# Recognizing an acidic surface on a DUF2577 protein

An aspartate stands at the start of a strand, just beyond a tight turn and surrounded by other acidic side chains. It belongs to the target, a DUF2577 domain-containing protein from Bacillaceae.

Target sequence: MSDTKIIELKDVINGWAGNQISIRKEETGDIDQIRISLQKATFEQRDAEDEYLGDHILFLHGTAYAAEEGTSVELPAITYEIPIDGITDIRLDSDIVSFETSRAQYVVNKN

The binder is a 68-residue miniprotein with two helices joined by a loop.

Starting sequence: SEEERVEEELAKTKKNIRLMKKIMEQRKKNPKFAGYKSKFKARMLVLLKIYKIELEEELERVRARNNQ

The two are predicted to dock like this:
């Protein structure tokens, strides 16, 4: 349960509020790439089982865009959810973070 | 006006649906993504189409109110 790296991850991403960020999520047979004009990042505990443990979710709030080279589509406002229980391989640099969850690999960068 | 706001949002949403379809088609041709899907883009296209329907219904409601 000790989560020094998770606290650092939260702080880095929250520090990017007001900027556009890019997210790449990769799992077997699927690659998602999105951009978010980040308004805020929140960590929330979802009470899924009992009050002692719950799911921890990183929420990215803002305006999302689907983009390929040269074309960008603004999406309706959404909250992007990253489940972080079981998170491993957290790597933090000034403008980029990467990590793995039980579902997927993620790379998140400040643009 | 309320009607103009809804009309503008509907037009934007229709444009975004067309562009999303274009992006998904361009991605199919991109060798970097050979063998890969984009579940996110597929979900977002569905959400855009639902949002379009909601805006069409809202516009009908607004126009009905303005005719009373």
């Amino acid at each position: 349960m000790s989560d020094t790296k998770i606290i650092e991850l939260k702080d880095v991403i929250n520090g990017w509020a007001g900027n556009q960020i890019s997210i790449r999520k990769e799992e077997t047979g699927d690659i998602d790439q999105i951009r978010i004009s980040l308004q805020k990042a929140t960590f929330e505990q979802r009470d899924a089982e009992d009050e002692y443990l719950g799911d921890h979710i990183l929420f990215l709030h803002g305006t999302a865009y689907a983009a390929e080279e040269g074309t960008s589509v603004e999406l309706p406002a959404i909250t992007y959810e990253i489940p972080i229980d079981g998170i491993t391989d957290i790597r933090l640099d000034s403008d980029i973070v990467s990590f793995e969850t039980s579902r997927a690999q993620y790379v998140v960068n400040k643009n | 006006s309320e009607e103009e706001r809804v009309e503008e949002e509907l037009a934007k949403t229709k444009k975004n649906i067309r562009l999303m379809k274009k992006i998904m088609e361009q991605r199919k041709k991109n060798p970097k993504f050979a063998g890969y899907k984009s579940k996110f883009k597929a979900r977002m296209l569905v959400l855009l189409k639902i949002y379009k329907i909601e805006l069409e219904e809202e516009l009908e409601r607004v126009r009905a109110r303005n005719n009373q």

All structures and binding outcomes here are computed predictions, and none comes from an assay. Each round mutates the current lead, the best binder so far, and compares the variant with it.

## Round 1

With Ile23→Met in the first helix and Tyr36→Gln in the loop, the binder is predicted to bind about as well as before. Neither design can be placed reliably on the target, so contacts offer no explanation. The starting design remains the lead.

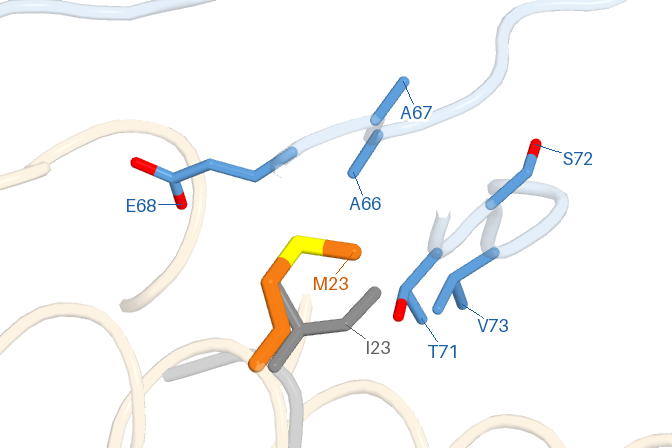
Ile23→Met near target Ala66, Ala67, Glu68 and Thr71, with the old side chain gray, the new one orange and target residues blue. Throughout, dashed lines are the polar contacts of just the one model drawn; the text counts only contacts that most of the models share.

## Round 2

Ile23→Met, now paired with Phe33→Tyr in the loop, is favorable for predicted binding. A credible complex emerges, with Met23 lying against target Ala66, Ala67, Glu68 and Thr71, and Tyr33 against target Ile31. Flexible methionine may fit these mostly small residues better than branched isoleucine, although it brings no gain with its round 1 partner. Both mutations are carried forward.

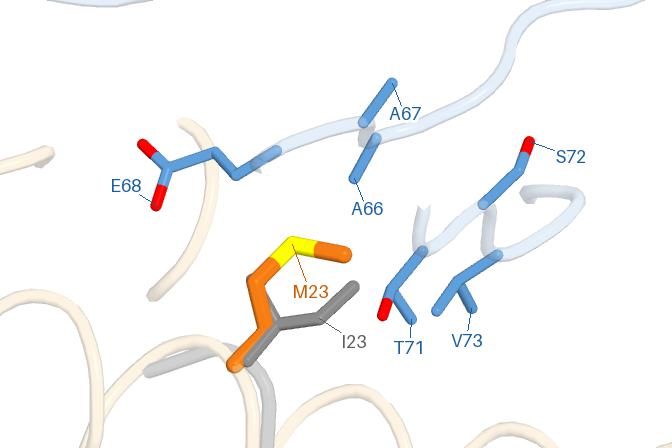
Ile23→Met beside target Ala66, Ala67, Glu68 and Thr71.

## Round 3

Leu19→Met in the first helix, together with Tyr36→Gln, decreases the binder's predicted affinity. Met19 settles against target Val73, which leucine only grazes. Gln36 hydrogen-bonds to the backbone of target Asp30 but gives up tyrosine's packing there, and binder Tyr33 leaves target Ile31. The lost aromatic packing may outweigh the gains.

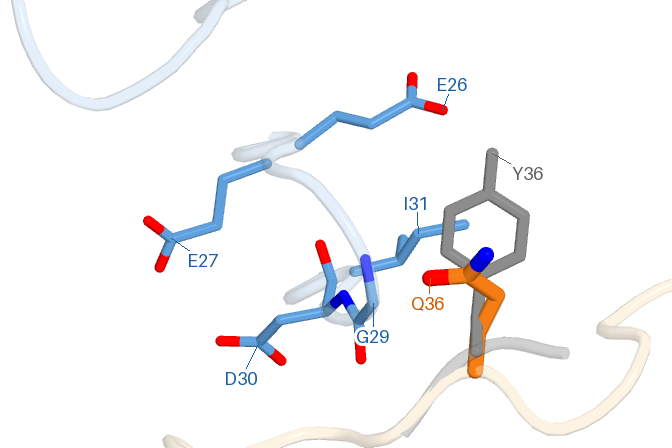
Tyr36→Gln beside target Gly29, Asp30 and Ile31.

## Round 4

The predicted affinity with Asn16→Ile in the first helix and Tyr36→Leu falls far below that of the current lead. Asn16 rests on target Val73 and hydrogen-bonds to the backbone of target Glu74, a bond isoleucine's side chain cannot make. Tyr36 covers target Gly29 through Ile31. The variant has no dependable binding geometry, and either mutation could be responsible.

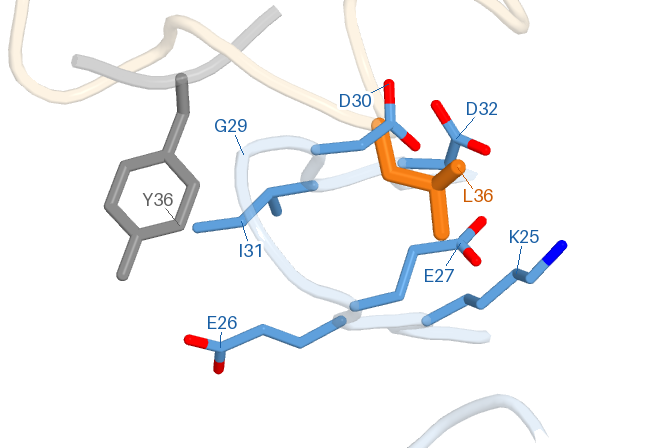
Tyr36→Leu, overlaid on the earlier design's pose, near target Gly29, Asp30 and Ile31.

## Round 5

The variant carrying Met23→Tyr and, in the second helix, Phe40→Arg is predicted to bind far worse. In the lead, Phe40 contacts target Asp32 and the hydrophobic cluster of Ile34, Leu75, Ile78 and Tyr80. Arginine would bring charge into that cluster, while tyrosine might crowd the site Met23 occupies. Both are inferences, since the variant's placement is uncertain.

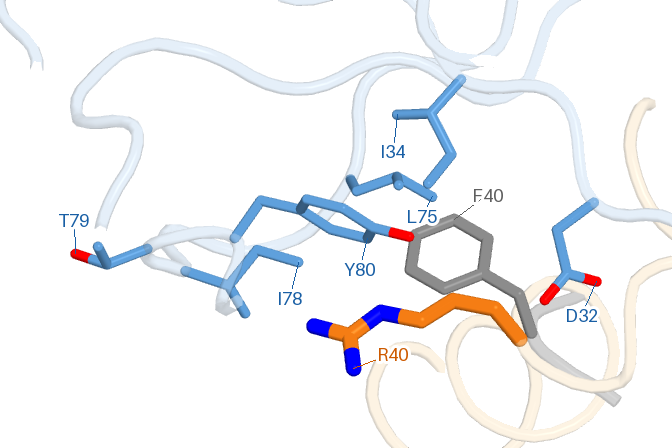
Phe40→Arg, overlaid on the earlier design's pose, near target Ile34, Leu75, Ile78 and Tyr80.

## Round 6

With Lys39→Arg and Phe40→Leu in the second helix, the binder is expected to bind far worse. The original residues make backbone hydrogen bonds to target Asp30 and Asp32, respectively. The replacements preserve charge and hydrophobicity, yet no convincing complex forms in the model, and the old contacts do not explain why.

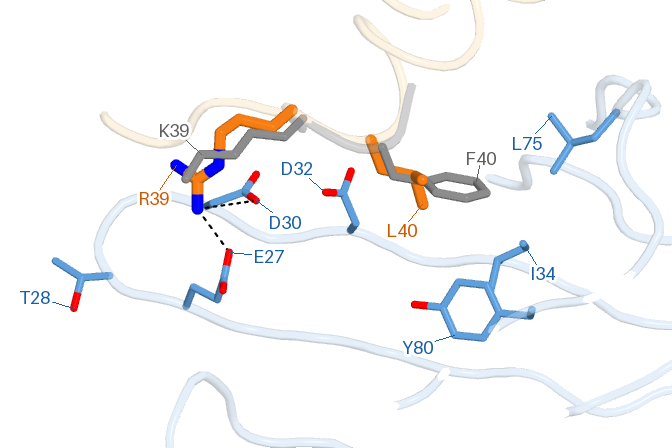
Lys39→Arg and Phe40→Leu near target Asp30, Asp32, Ile34 and Tyr80.

## Round 7

Lys39→Arg combined with Phe40→Gly is favorable for predicted binding. Arg39 keeps lysine's contacts with target Asp30 and adds a hydrogen bond to the backbone of target Thr28. Gly40 gives up the hydrophobic cluster, and its backbone bond moves from target Asp32 to Asp30.

Elsewhere, binder Arg27 and Lys32 gain salt bridges to target Asp30 and Glu69, respectively, and binder Tyr33 bonds to target Glu68. Hydrogen bonds to target Ile31 and Asp32 are lost, as is Met23's contact with target Ala66. Only position 40 differs from round 6, so glycine outperforms leucine here, perhaps by letting the backbone resettle. Both mutations enter the lead.

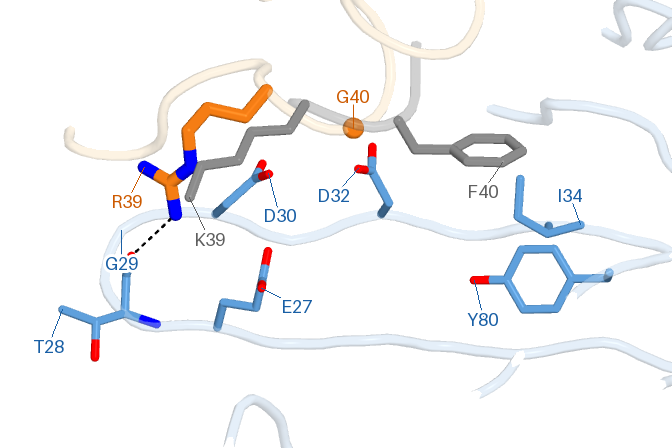
Lys39→Arg and Phe40→Gly near target Thr28, Asp30, Asp32 and Ile34.

## Round 8

Tyr36→Arg with the reversion Gly40→Phe sharply decreases modelled affinity, leaving the binder without a clear placement. In the current lead, Tyr36 hydrogen-bonds to target Glu26 while covering the adjacent turn, and arginine may be unable to do both. Phenylalanine is tolerated at position 40 in an earlier lead, so its bulk alone is an incomplete explanation.

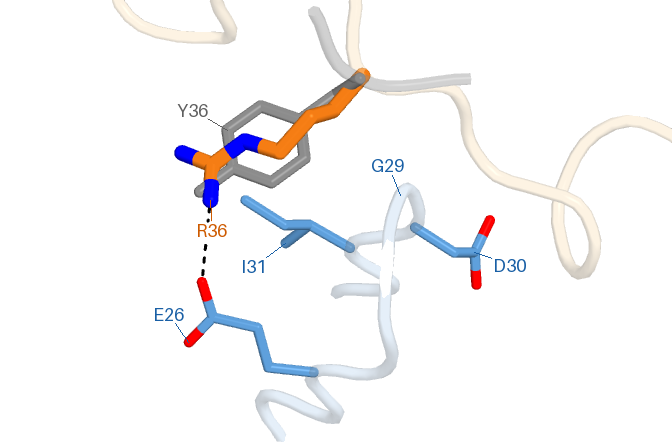
Tyr36→Arg beside target Glu26, Gly29, Asp30 and Ile31.

## Round 9

The computed affinity conferred by the loop mutations Tyr36→Gln and Lys37→Glu trails that of the current lead. Glu37 preserves the backbone-to-backbone bond with target Gly29. Gln36 bonds to the backbone of target Asp30 and Ile31 but misses Glu26, and binder Tyr33 again leaves target Ile31. The new bonds seem a poor exchange for the aromatic contacts.

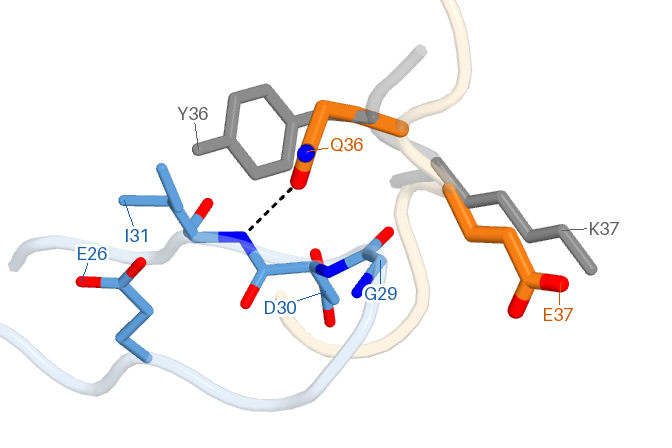
Tyr36→Gln and Lys37→Glu beside target Glu26, Gly29, Asp30 and Ile31.

## Round 10

The variant with Lys32→Arg in the loop and Leu48→Glu in the second helix is predicted to bind far worse, and its position on the target is unresolved. Arginine could in principle keep Lys32's salt bridge to target Glu69. The likelier culprit is Glu48, which puts a charge where leucine rests on nonpolar target Pro76, though the pair cannot be separated.

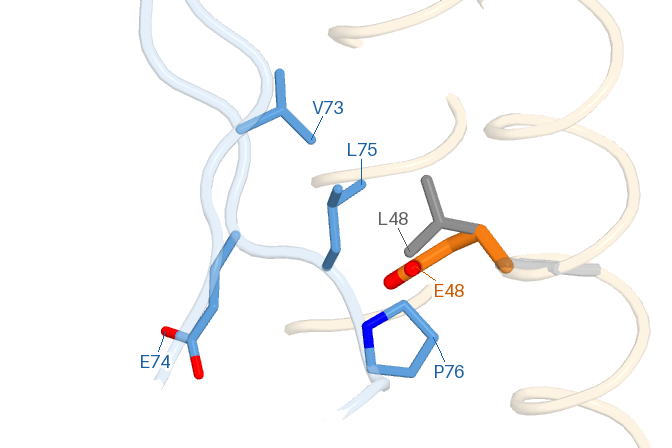
Leu48→Glu, overlaid on the earlier design's pose, near target Glu74, Leu75 and Pro76.

## Round 11

With Arg39→Met and Leu47→Arg in the second helix, the binder is expected to bind less well. Met39 retains the contacts with target Asp30 but loses the bond to Thr28, which plausibly contributes. Arg47, like leucine, only skims the surface around target Pro76. New packing between binder Met44 and target Ala66 does not compensate.

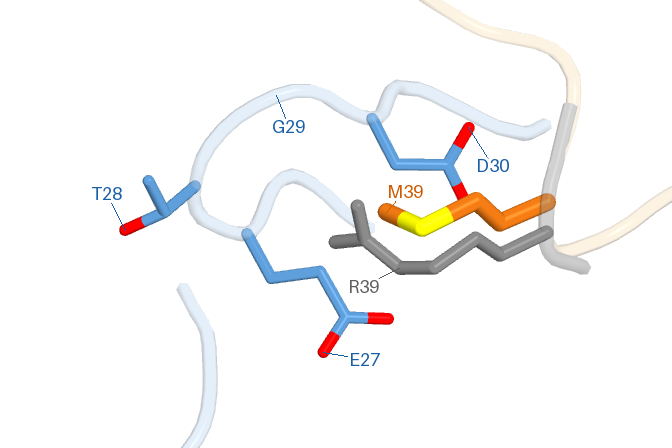
Arg39→Met beside target Glu27, Thr28, Gly29 and Asp30.

## Round 12

Gly35→Leu in the loop with Gly40→Lys is strongly unfavorable for predicted binding. Gly35 brushes target Gly29, and the Gly40 backbone bonds to target Asp30. Replacing both glycines adds bulk and restricts backbone angles, which may disturb this approach, but the variant yields no trustworthy complex to inspect.

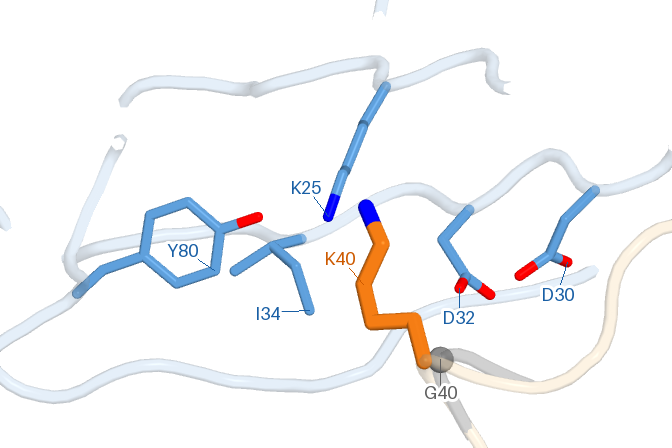
Gly40→Lys, overlaid on the earlier design's pose, near target Asp30, Asp32 and Ile34.

## Round 13

Met20→Gly in the first helix, together with Tyr36→Phe, greatly decreases predicted affinity and leaves the binding mode undefined. Glycine removes the side chain lying against target Ala66 and Val73 and may weaken the helix. Phenylalanine keeps the ring at position 36 but has no hydroxyl to offer target Glu26.

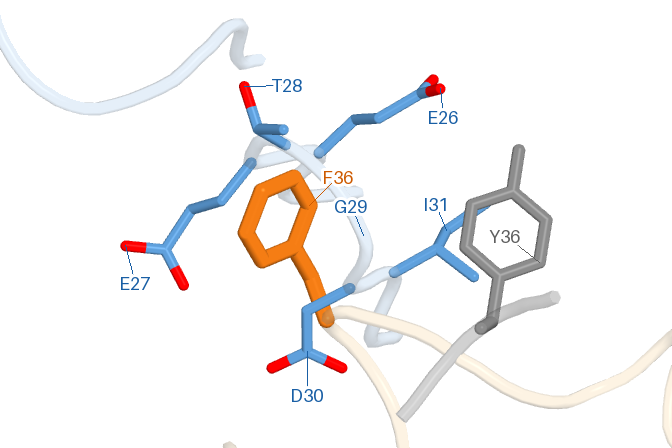
Tyr36→Phe, overlaid on the earlier design's pose, near target Glu26, Gly29, Asp30 and Ile31.

## Round 14

The modelled affinity with the loop mutations Asn30→Lys and Tyr36→Val lags far behind that of the current lead. Lys30 turns a glancing contact with target Glu69 into a salt bridge, while Val36 loses target Glu26 and Gly29. Binder Arg27 loses its bridge to target Asp30, and binder Arg39 trades target Thr28 for Glu27. New polar contacts apparently cannot replace the fit around the turn.

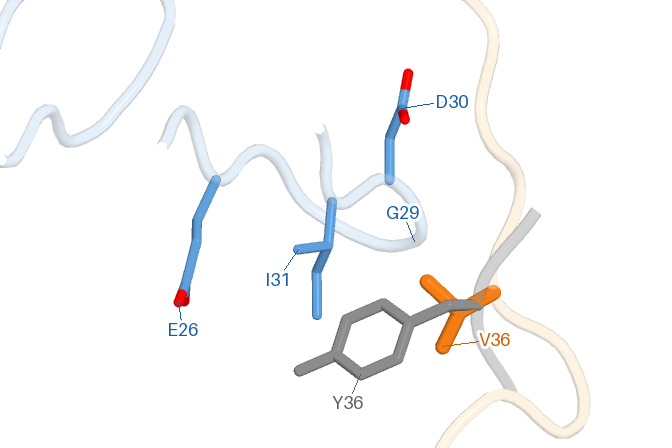
Tyr36→Val beside target Glu26, Gly29, Asp30 and Ile31.

## Round 15

The variant combining Met23→Leu and Tyr36→Gln is predicted to bind worse. The shorter Leu23 keeps target Glu68 and Thr71 but loses Ala67. Gln36 again exchanges the bond to target Glu26 for backbone bonds, while binder Tyr33 leaves target Ile31 and binder Arg39 releases target Thr28. Either mutation may contribute.

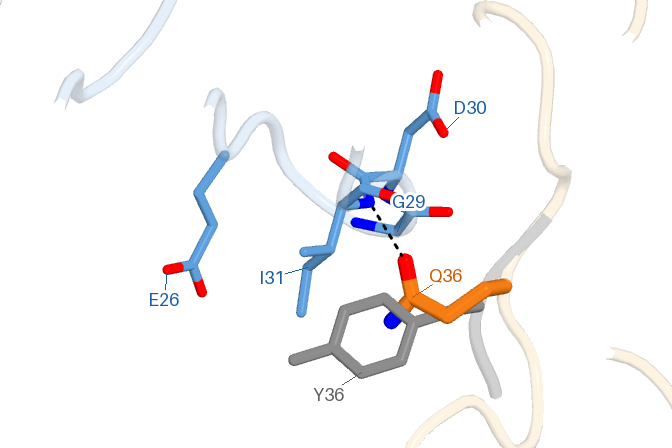
Tyr36→Gln near target Glu26, Gly29, Asp30 and Ile31.

## Round 16

With Tyr33→Phe and Tyr36→Phe in the loop, the binder is expected to bind less well. Only two hydroxyls are removed, and their bonds to target Glu68 and Glu26 go with them. Phe36 still covers the turn, but Phe33 leaves target Ile31, and salt bridges to target Asp30 and Glu69 disappear. One or both hydroxyls probably help position the whole loop.

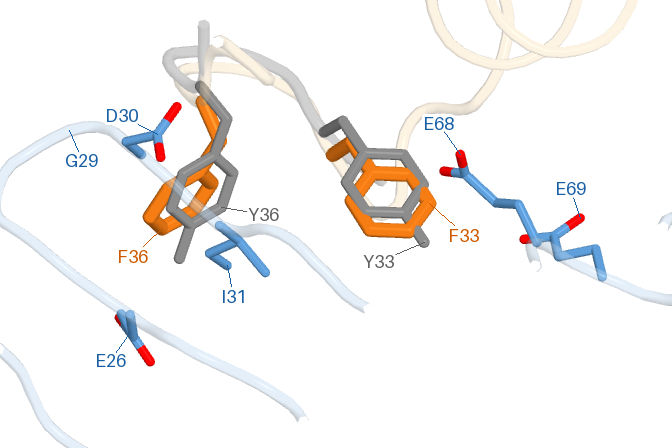
Tyr33→Phe and Tyr36→Phe near target Glu26, Ile31 and Glu68.

## Round 17

Lys37→Glu in the loop with Lys41→Leu in the second helix is favorable for predicted binding. Glu37 keeps the backbone bond to target Gly29, while Leu41 surrenders salt bridges to target Asp32 and Glu68 and makes only faint contact.

The benefit may be indirect: binder Met23 regains target Ala66, binder Tyr36 adds packing against target Glu26, and binder Tyr33 shifts its hydrogen bond from target Glu68 to Gln33. Neither mutation can be credited alone, and both enter the lead.

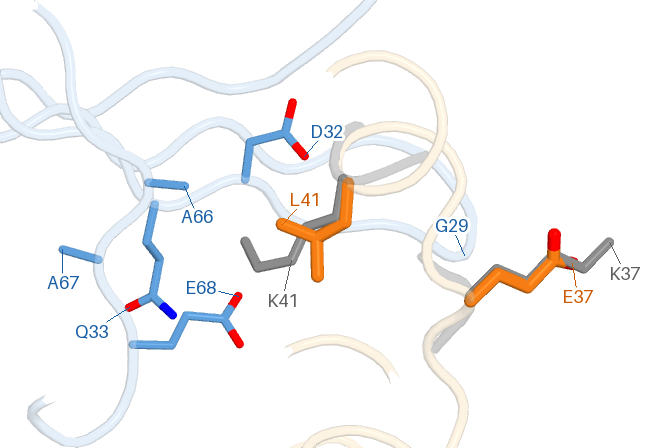
Lys37→Glu and Lys41→Leu near target Gly29, Asp32, Ala66 and Glu68.

## Round 18

In this new lead, Met23→Leu with Tyr36→Gln greatly decreases predicted affinity, and no reliable arrangement remains. The same pair costs less in round 15. Met23 and Tyr36 now also lie against target Ala66 and Glu26, respectively, so the interface may depend on them more heavily.

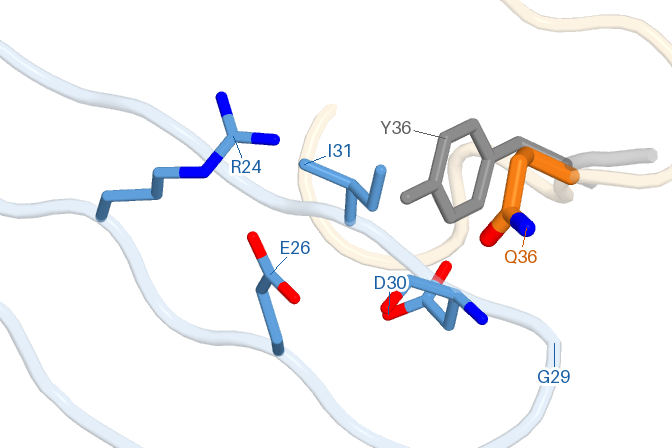
Tyr36→Gln near target Arg24, Glu26, Gly29, Asp30 and Ile31.

## Round 19

The computed affinity with Arg27→Ile in the first helix and Arg39→Asn in the second falls far short of the current lead's. Arg27 forms salt bridges with target Asp30 and Glu68 and bonds to the backbone of target Ile31, while Arg39 engages target Thr28 and Asp30. Shorter, uncharged side chains probably cannot sustain this network, though the variant's own contacts are uncertain.

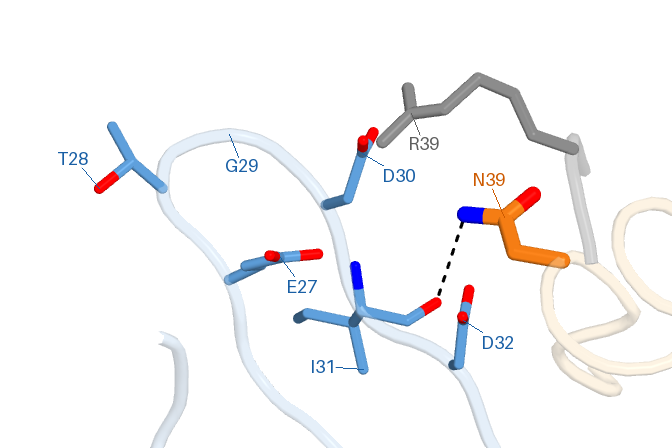
Arg39→Asn beside target Glu27, Thr28, Gly29 and Asp30.

## What this target wants from a binder

The best design is the lead from round 17, predicted to bind far better than the start. It carries Ile23→Met, Phe33→Tyr, Lys37→Glu, Lys39→Arg, Phe40→Gly and Lys41→Leu.

Final sequence: SEEERVEEELAKTKKNIRLMKKMMEQRKKNPKYAGYESRGLARMLVLLKIYKIELEEELERVRARNNQ

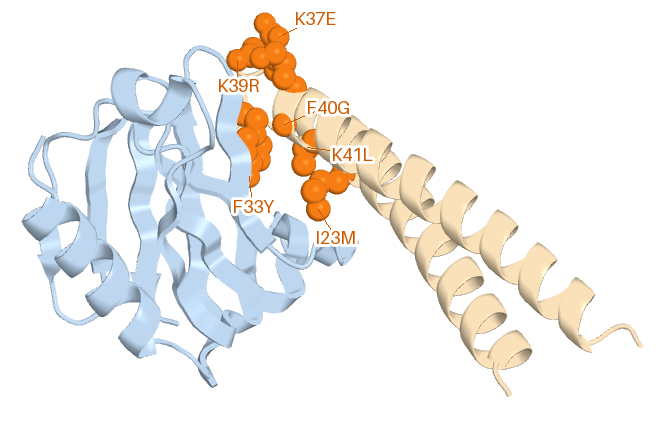
The final complex, with the target pale blue, the binder pale orange and side chains that differ from the start as orange spheres.

The predictions favor a binder that surrounds target Asp30 and the turn before it, using arginines at 27 and 39, tyrosines at 33 and 36 that both pack and hydrogen-bond, and backbone bonds from positions 37, 39 and 40, with glycine at 40. Binder Lys12 and Lys32 pair with target Glu74 and Glu69, and binder Asn16 bonds to the target backbone.

Nonpolar side chains complete the modelled interface. Binder Met23 spans target Ala66 to Glu68, Met20 meets target Val73, Met44 reaches target Ile34 and Leu75, and binder Leu48 and Tyr51 cover target Pro76.

The predictions disfavor replacing binder Tyr36 or Met23, shortening either arginine, stripping the side chain from position 20, or placing charge at 40 or 48, although these lessons all rest on paired mutations. Even on this acidic surface, they favor well-placed positive charges over simply having more of them.